Minibinder design against a bacterial alkylhydroperoxidase

Target, bacterial alkylhydroperoxidase: MKLRIKLSENGNSPFEKLIGHNNEILQKWIELESAVFNNSSLSNNLLEQVRRTLAFGNECEYCMVKGGKPNLNEEQIREQIATAFAETYALDHRSIVESHFSTLKEVFSDKEISELCSFISFITACQKLGRIYNLTEEFQENKLTTIKELKNNFC

Starting binder, 64 residues: MTKEELLKKVEKMNLEERKEYLKEVMKKYEEKNGYEPNLYAFELAKKDIKALVNFIYELKKRIQ

Predicted starting complex, target first:
């Protein structure tokens, strides 16, 4: 249950500190994160449900604890289709074919599909990094506060 | 069961039977994994039997 590499001094979370051994990479990572989360034409709630769905499909424990289970509104067909697509992607992205995109196009524009696919791929990269570095729930930001109160958590 | 065997099984089903089969697999997946798959995966994949079979196959692998 030990991180596979040490935390760097750069970044504001354990996840960022793992990337932050190269600060240029971290800064560009943060910029891209802002773009896919904050500058998307897709609603924040839709993106959050997609992110939660991906965490389970990518088997990222840290991400599953941080986000919790998806909470889908059964009346929101765009959320339902987007999370189903994300689930398919996480299980086996190589199985995505034209018919999946035909269904997406019924409720999303090409711009929205591009944003969704970019978001899914970015989140997948984050979740895979968390998993391969062995980042677990005990390194959550709330747990970090507790660790600081217990002195140096890296004793 | 191989993916090819699964395809042959699903090919024999009509559309409603395929939806019910996916539901059955998703229930087992939920029992093992503690997470409820989104049934809109059927709407996403129903037009392409290979896409549907791929989705079911991947769920079954994680049911163990």
């Amino acid at each position: 249950m030990k991180l596979r590499i040490k935390l760097s001094e750069n970044g504001n979370s354990p996840f960022e500190k793992l990337i932050g051994h190269n600060n240029e990479i971290l800064q560009k990572w943060i910029e891209l994160e802002s773009a896919v989360f904050n500058n998307s034409s897709l609603s924040n709630n839709l993106l959050e449900q997609v992110r939660r769905t991906l965490a389970f499909g990518n088997e990222c424990e840290y991400c599953m604890v941080k986000g919790g289970k998806p909470n889908l509104n059964e009346e929101q067909i765009r959320e339902q289709i987007a999370t189903a697509f994300a689930e398919t992607y996480a299980l086996d992205h190589r199985s995505i074919v034209e018919s999946h995109f035909s269904t997406l196009k019924e409720v999303f524009s090409d711009k929205e599909i591009s944003e969704l696919c970019s978001f899914i791929s970015f989140i997948t990269a984050c979740q895979k990094l968390g998993r391969i570095y062995n980042l677990t729930e005990e390194f959550q930001e709330n747990k970090l506060t507790t660790i600081k109160e217990l002195k140096n958590n890296f004793c | 069961m191989t993916k090819e065997e699964l395809l042959k099984k699903v090919e024999k089903m009509n559309l409603e039977e395929r939806k019910e089969y996916l539901k059955e697999v998703m229930k087992k997946y939920e029992e093992k994994n503690g997470y409820e798959p989104n049934l809109y995966a059927f709407e996403l994949a129903k037009k392409d039997i290979k896409a549907l079979v791929n989705f079911i196959y991947e769920l079954k692998k994680r049911i163990q």

The site is mostly helical. It offers nonpolar surface at target F56, I77, A84, F85 and L91, polar side chains at Q80 and T83, and acidic ones at E59, E87, D92 and E106. The binder meets it with the loop after helix 2, helix 3 and its following loop, and helix 4. All structures and binding effects here are computed, and however plausible, none has been measured. Each variant is built on and compared with the incumbent, the best design so far.

1. A41→T and E58→L. Binder A41 only grazes target A84, while E58 lies against target L91 and close to the like charge of D92. The predicted effect is positive, and this variant becomes the incumbent. T41 rests on A84, and L58 keeps both target neighbours without the charge. Binder D48 gains a hydrogen bond to target S99, although the K47 salt bridge to target E106 and the N54 contact with target S95 lapse. Relief of repulsion and better filling over A84 could both contribute.

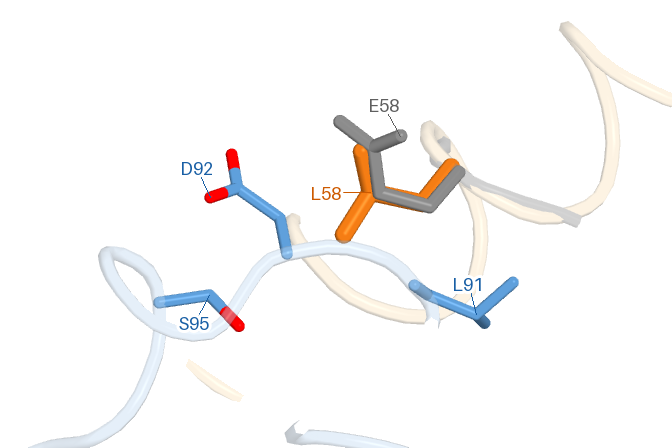
E58→L beside target L91, D92 and S95, with the old side chain gray, the new one orange and target residues blue. Here and below, any dashes link polar atoms that lie close in one sampled model; a bond that most other predictions lack is treated as absent in the text.

2. Y29→F and R62→I. Binder Y29 brushes target L91. R62 lies along L91, forms a salt bridge with target E59 and hydrogen-bonds to the target G57 backbone. The variant is predicted to bind more weakly and is dropped. F29 has no lasting contact, I62 hardly reaches L91, and binder Y35 loses target P70 and E87. Isoleucine cannot replace arginine's polar bonds, which probably matters, though the share due to F29 is unknown.

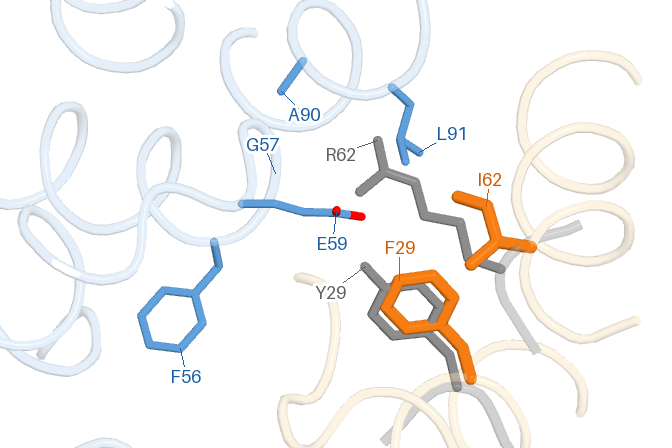
R62→I and Y29→F, with target G57, E59, A90 and L91.

3. E30→I and Y40→Q. Binder E30 has no consistent target partner, whereas Y40 covers target I77, Q80 and I81. The result is a large predicted loss. I30 also stays off the target, and Q40 retains only Q80. The K47 salt bridge returns, but binder Y35, P37 and F55 no longer pack against target E87. A flexible amide is probably a poor substitute for a broad ring over the two isoleucines.

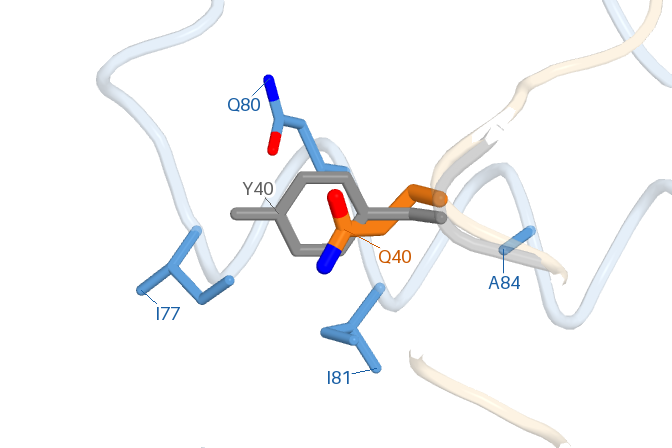
Y40→Q near target I77, Q80, I81 and A84.

4. A45→L and R62→E. Binder A45 makes no stable contact, and R62 engages target G57, E59 and L91. The pair is predicted to destabilize the complex severely. L45 reaches target H100, but E62 gives up arginine's contacts and puts a negative charge beside E59. Binder T41 trades its contact with target A84 for a hydrogen bond to E87. Turning attraction into repulsion is the likeliest cause, although L45 may also disturb the fit.

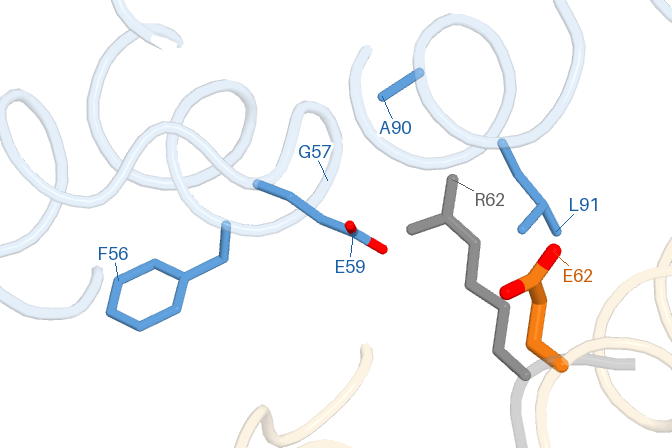
R62→E near target G57, E59 and L91.

5. N33→K and E36→N. Neither binder residue holds a regular contact with the target. The modelled interaction gets stronger, and both substitutions enter the incumbent. K33 forms a salt bridge with target E59, while N36 remains unengaged. Binder R62 adds a hydrogen bond to the target A90 backbone, and N38 takes up contact with target E87 as P37 loses it. The new ion pair is a natural explanation, but removing an acid near an acidic surface may help too.

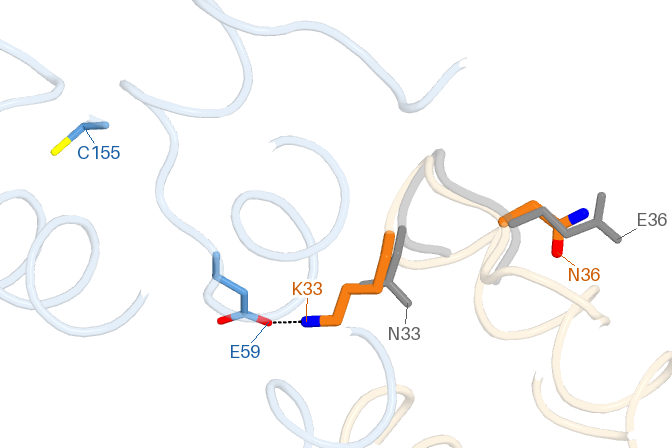
N33→K and E36→N, with target E59 and C155.

6. K33→F and N38→S. Binder K33 pairs with target E59. N38 touches target L72 and E87, hydrogen-bonds to Q80 and T83, and bonds to E87 through its backbone. The predicted effect is negative, so the incumbent stays. F33 merely skims E59. S38 keeps a bond to Q80 and the backbone bond, but loses T83 and the packing. The missing salt bridge and serine's smaller surface are both plausible costs.

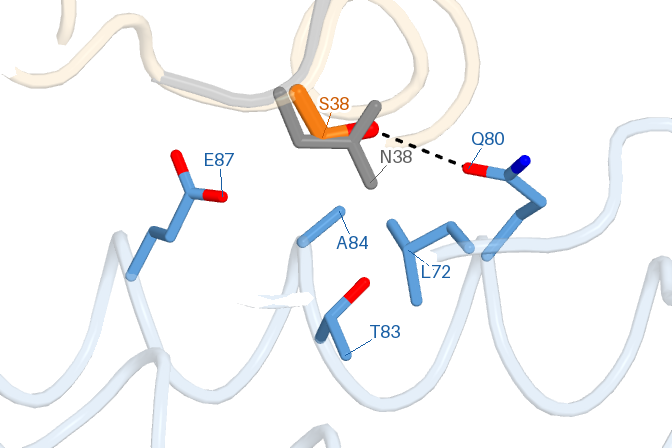
N38→S among target L72, Q80, T83, A84 and E87.

7. D48→S and F55→V. Binder D48 hydrogen-bonds to target S99, and F55 spans target E87, T88 and L91. This variant is predicted to bind far more weakly. S48 has only a marginal contact with S99, and V55 only a marginal one with L91. Binder N38 and T41 also lose packing. Both replacements seem too short, and losing the ring probably leaves a gap in the middle of the interface.

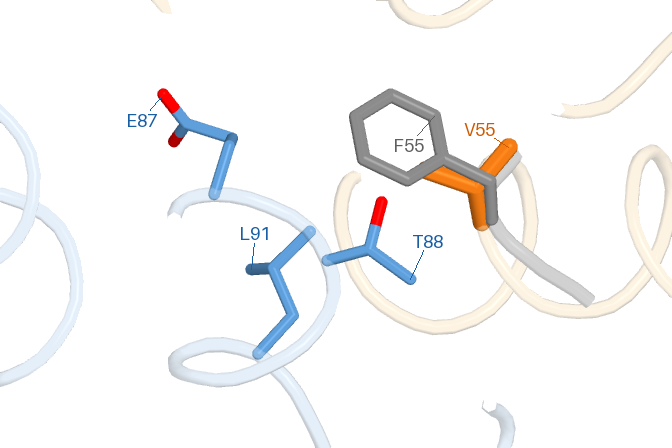
F55→V opposite target E87, T88 and L91.

8. Y35→L and D48→P. Binder Y35 sits against target F56, P70 and E87 and hydrogen-bonds to E87, while D48 holds target S99. The predicted loss is large. The variant cannot be placed reliably on the target, so its contacts cannot be read. Leucine lacks tyrosine's ring and hydroxyl, and proline restricts the loop backbone, so either could be responsible.

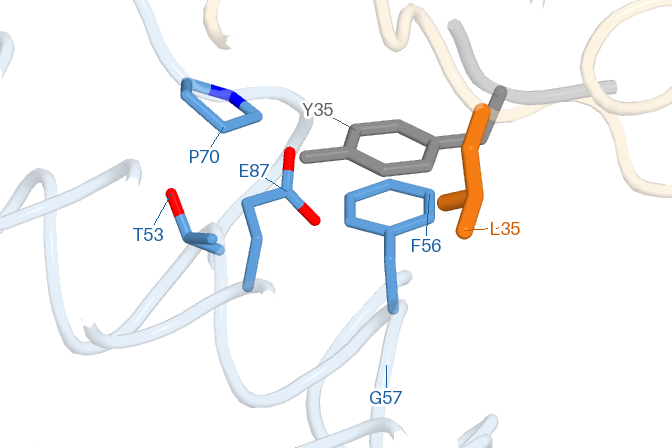
Y35→L near target F56, P70 and E87, with the variant laid onto the incumbent's pose.

9. Y35→I and N38→H. Binder Y35 links target F56, P70 and E87, and N38 makes polar bonds to target Q80, T83 and E87. The modelled interaction gets much weaker. I35 keeps only F56. H38 touches target P70, L72 and T83 and preserves the backbone bond to E87, but loses the other hydrogen bonds. The bond from the binder G34 backbone to target K69 also goes, suggesting that the altered loop seats less well.

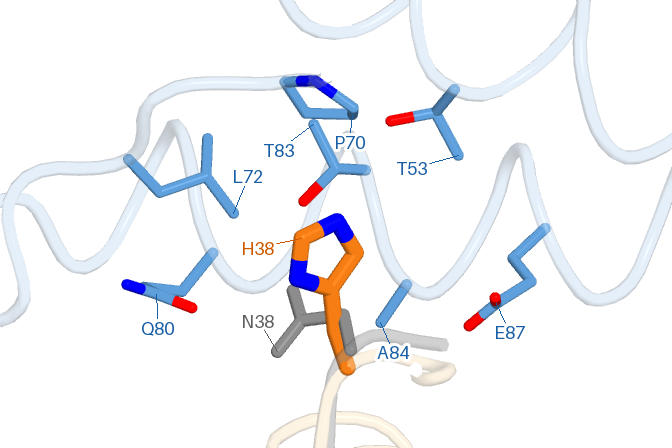
N38→H among target P70, L72, Q80, T83 and E87.

10. P37→A and R62→L. Binder P37 lightly touches target E87, while R62 bonds to target E59 and the G57 and A90 backbones and leans on L91. The predicted effect is strongly negative. A37 stays at the margin of E87, L62 scarcely meets L91, and binder Y35 loses its hydrogen bond to E87. As with isoleucine and glutamate, the likely problem at 62 is the loss of a long, positive hydrogen-bond donor. Removing proline may also loosen the loop.

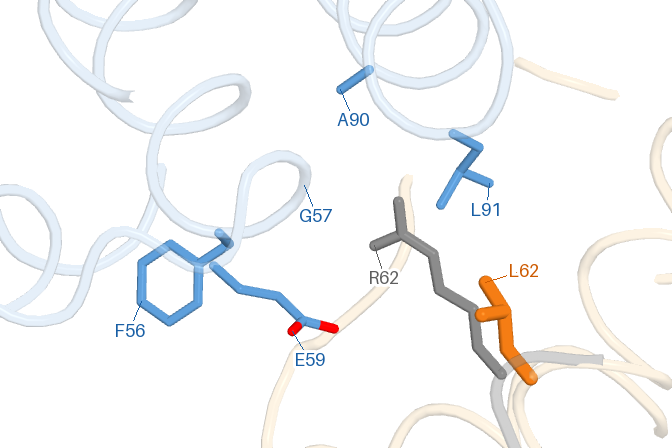
R62→L near target G57, E59, A90 and L91.

11. N38→T and T41→V. Binder N38 contacts target L72, Q80, T83 and E87, and T41 rests on target A84 and E87. Together they are predicted to stabilize the complex, giving a new incumbent. T38 gives up L72 and some hydrogen bonding, but keeps a bond to Q80 and the backbone bond to E87 while nestling against T83 and A84. V41 retains threonine's partners. Binder P37 regains E87, and Y40 bonds to the target E74 backbone. The methyl that threonine has and serine lacks may improve the fit at 38, and valine may suit nonpolar A84, but neither is tested alone.

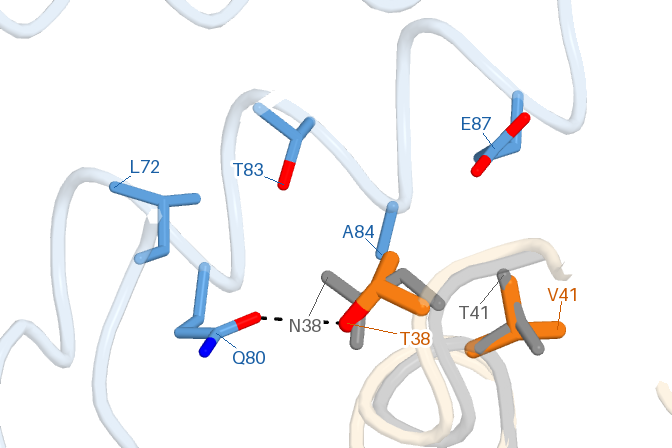
N38→T and T41→V, with target Q80, T83, A84 and E87.

12. Y29→G and Y40→L. Binder Y29 is at the fringe of target L91, while Y40 covers target I77, Q80 and I81 and bonds to the E74 backbone. A large predicted loss follows. G29 makes no steady contact, L40 holds only Q80, and binder T38 loses target Q80 and T83. Leucine sheds the same isoleucine contacts as glutamine did, so reach and ring shape seem to matter beyond hydrophobicity. Glycine may also weaken helix 2.

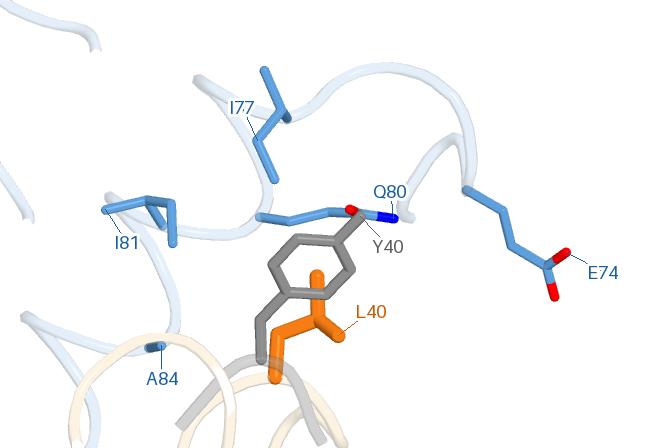
Y40→L near target E74, I77, Q80 and I81.

13. Y29→W and L58→M. Binder Y29 just reaches target L91, and L58 lies against target L91 and D92. The variant is predicted to bind much more weakly. W29 finds no target partner, and M58 keeps both of leucine's, so contacts at these positions do not explain the size of the loss. Farther away, binder T38 loses target T83 and its backbone bond to E87, and V41 loses E87, which may reflect a shifted fit.

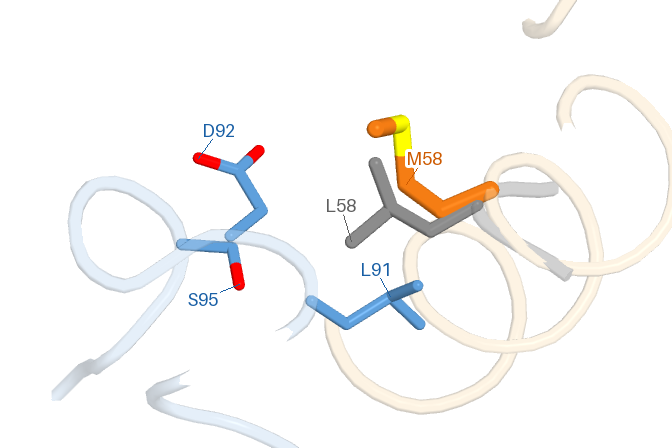
L58→M beside target L91, D92 and S95.

14. L44→H and D48→M. Binder L44 sits among target A84, F85, H100 and T103, with a backbone hydrogen bond to T103, and D48 bonds to target S99. The substitutions are predicted to destabilize the complex greatly. No dependable bound arrangement emerges. A polar ring may fit poorly in leucine's largely nonpolar recess, and methionine is a poor hydrogen-bond partner for serine, but no new contacts are available to check either idea.

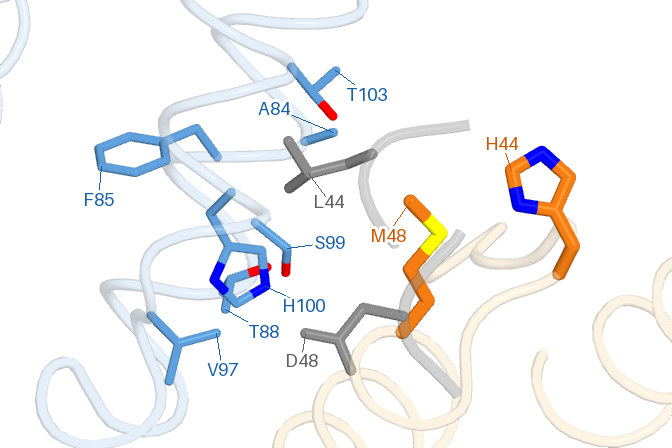
L44→H and D48→M near target A84, F85, S99, H100 and T103, with the variant overlaid on the incumbent's pose.

15. Y35→M and L44→Q. Binder Y35 contacts target F56, P70 and E87, and L44 occupies the recess at target A84, F85, H100 and T103. The modelled interaction weakens sharply. M35 retains only F56, and Q44 only T103. Binder T38, Y40 and V41 each lose a contact as well. Methionine apparently cannot span tyrosine's patch, and glutamine, like histidine, is probably too polar for position 44.

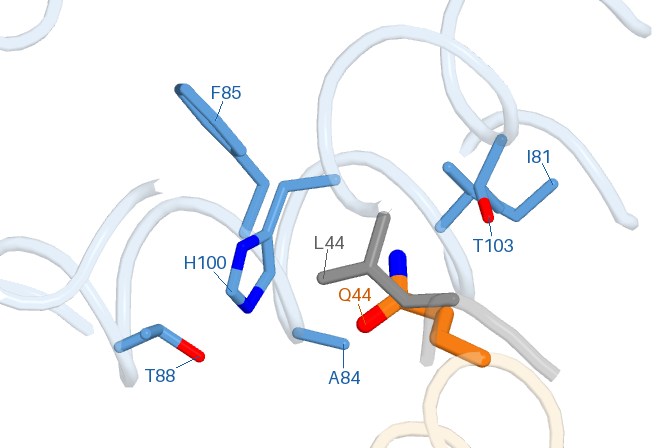
L44→Q near target A84, F85, H100 and T103.

16. Y35→K and T38→Q. Binder Y35 lies across target F56, P70 and E87, and T38 engages target Q80, T83, A84 and E87. The predicted effect is heavily negative. K35 abandons tyrosine's partners for a salt bridge with target E59, while binder K33 loses its own. Q38 touches only T83, and the G34 bond to target K69 disappears. The salt bridge thus seems merely to change hands, and glutamine, like histidine, may be too large at 38.

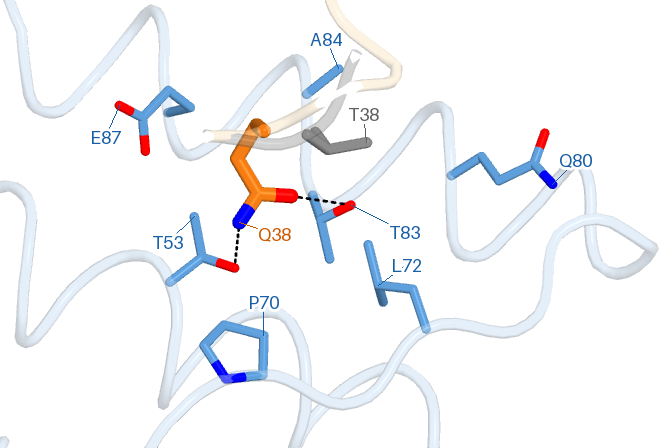
T38→Q among target Q80, T83, A84 and E87.

The best design overall is variant 11: MTKEELLKKVEKMNLEERKEYLKEVMKKYEEKKGYNPTLYVFELAKKDIKALVNFIYLLKKRIQ

It carries N33→K, E36→N, N38→T, A41→V and E58→L. It is predicted to bind far more tightly than the starting binder, and its interface is modelled with confidence.

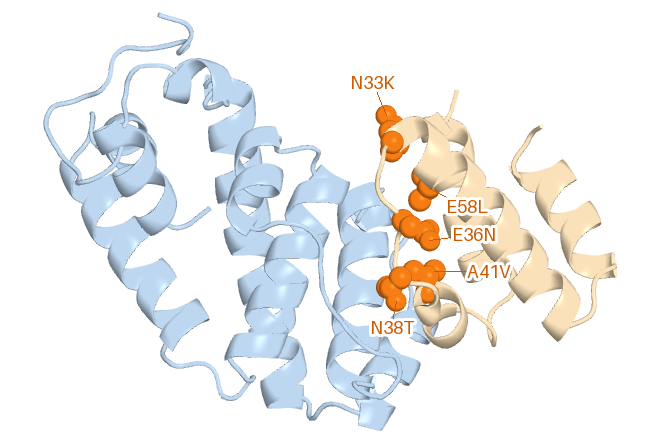
The whole final complex, with the target pale blue, the binder pale orange and side chains that differ from the start as orange spheres.

Because substitutions come in pairs, preferences at single positions remain inferences. The predictions favor aromatic residues at three binder positions: Y35 across target F56, P70 and E87, Y40 over target I77, Q80 and I81, and F55 against target E87, T88 and L91. They favor leucine at 44 in the recess by target F85, and compact, branched T38 and V41 around target A84, with T38 bonding to Q80.

Around target E59 the predictions favor positive side chains, K33 and especially R62, which also reaches the target backbone. Neutral L58 suits the spot beside target D92, and D48 supplies a hydrogen bond to target S99. The changes to avoid are acids next to target E59 or D92, nonaromatic replacements for the three rings, polar residues at 44, bulk at 38 and loss of arginine at 62. Binder Y29 is also best kept, since every variant replacing it has a predicted loss despite its scant contact with the target.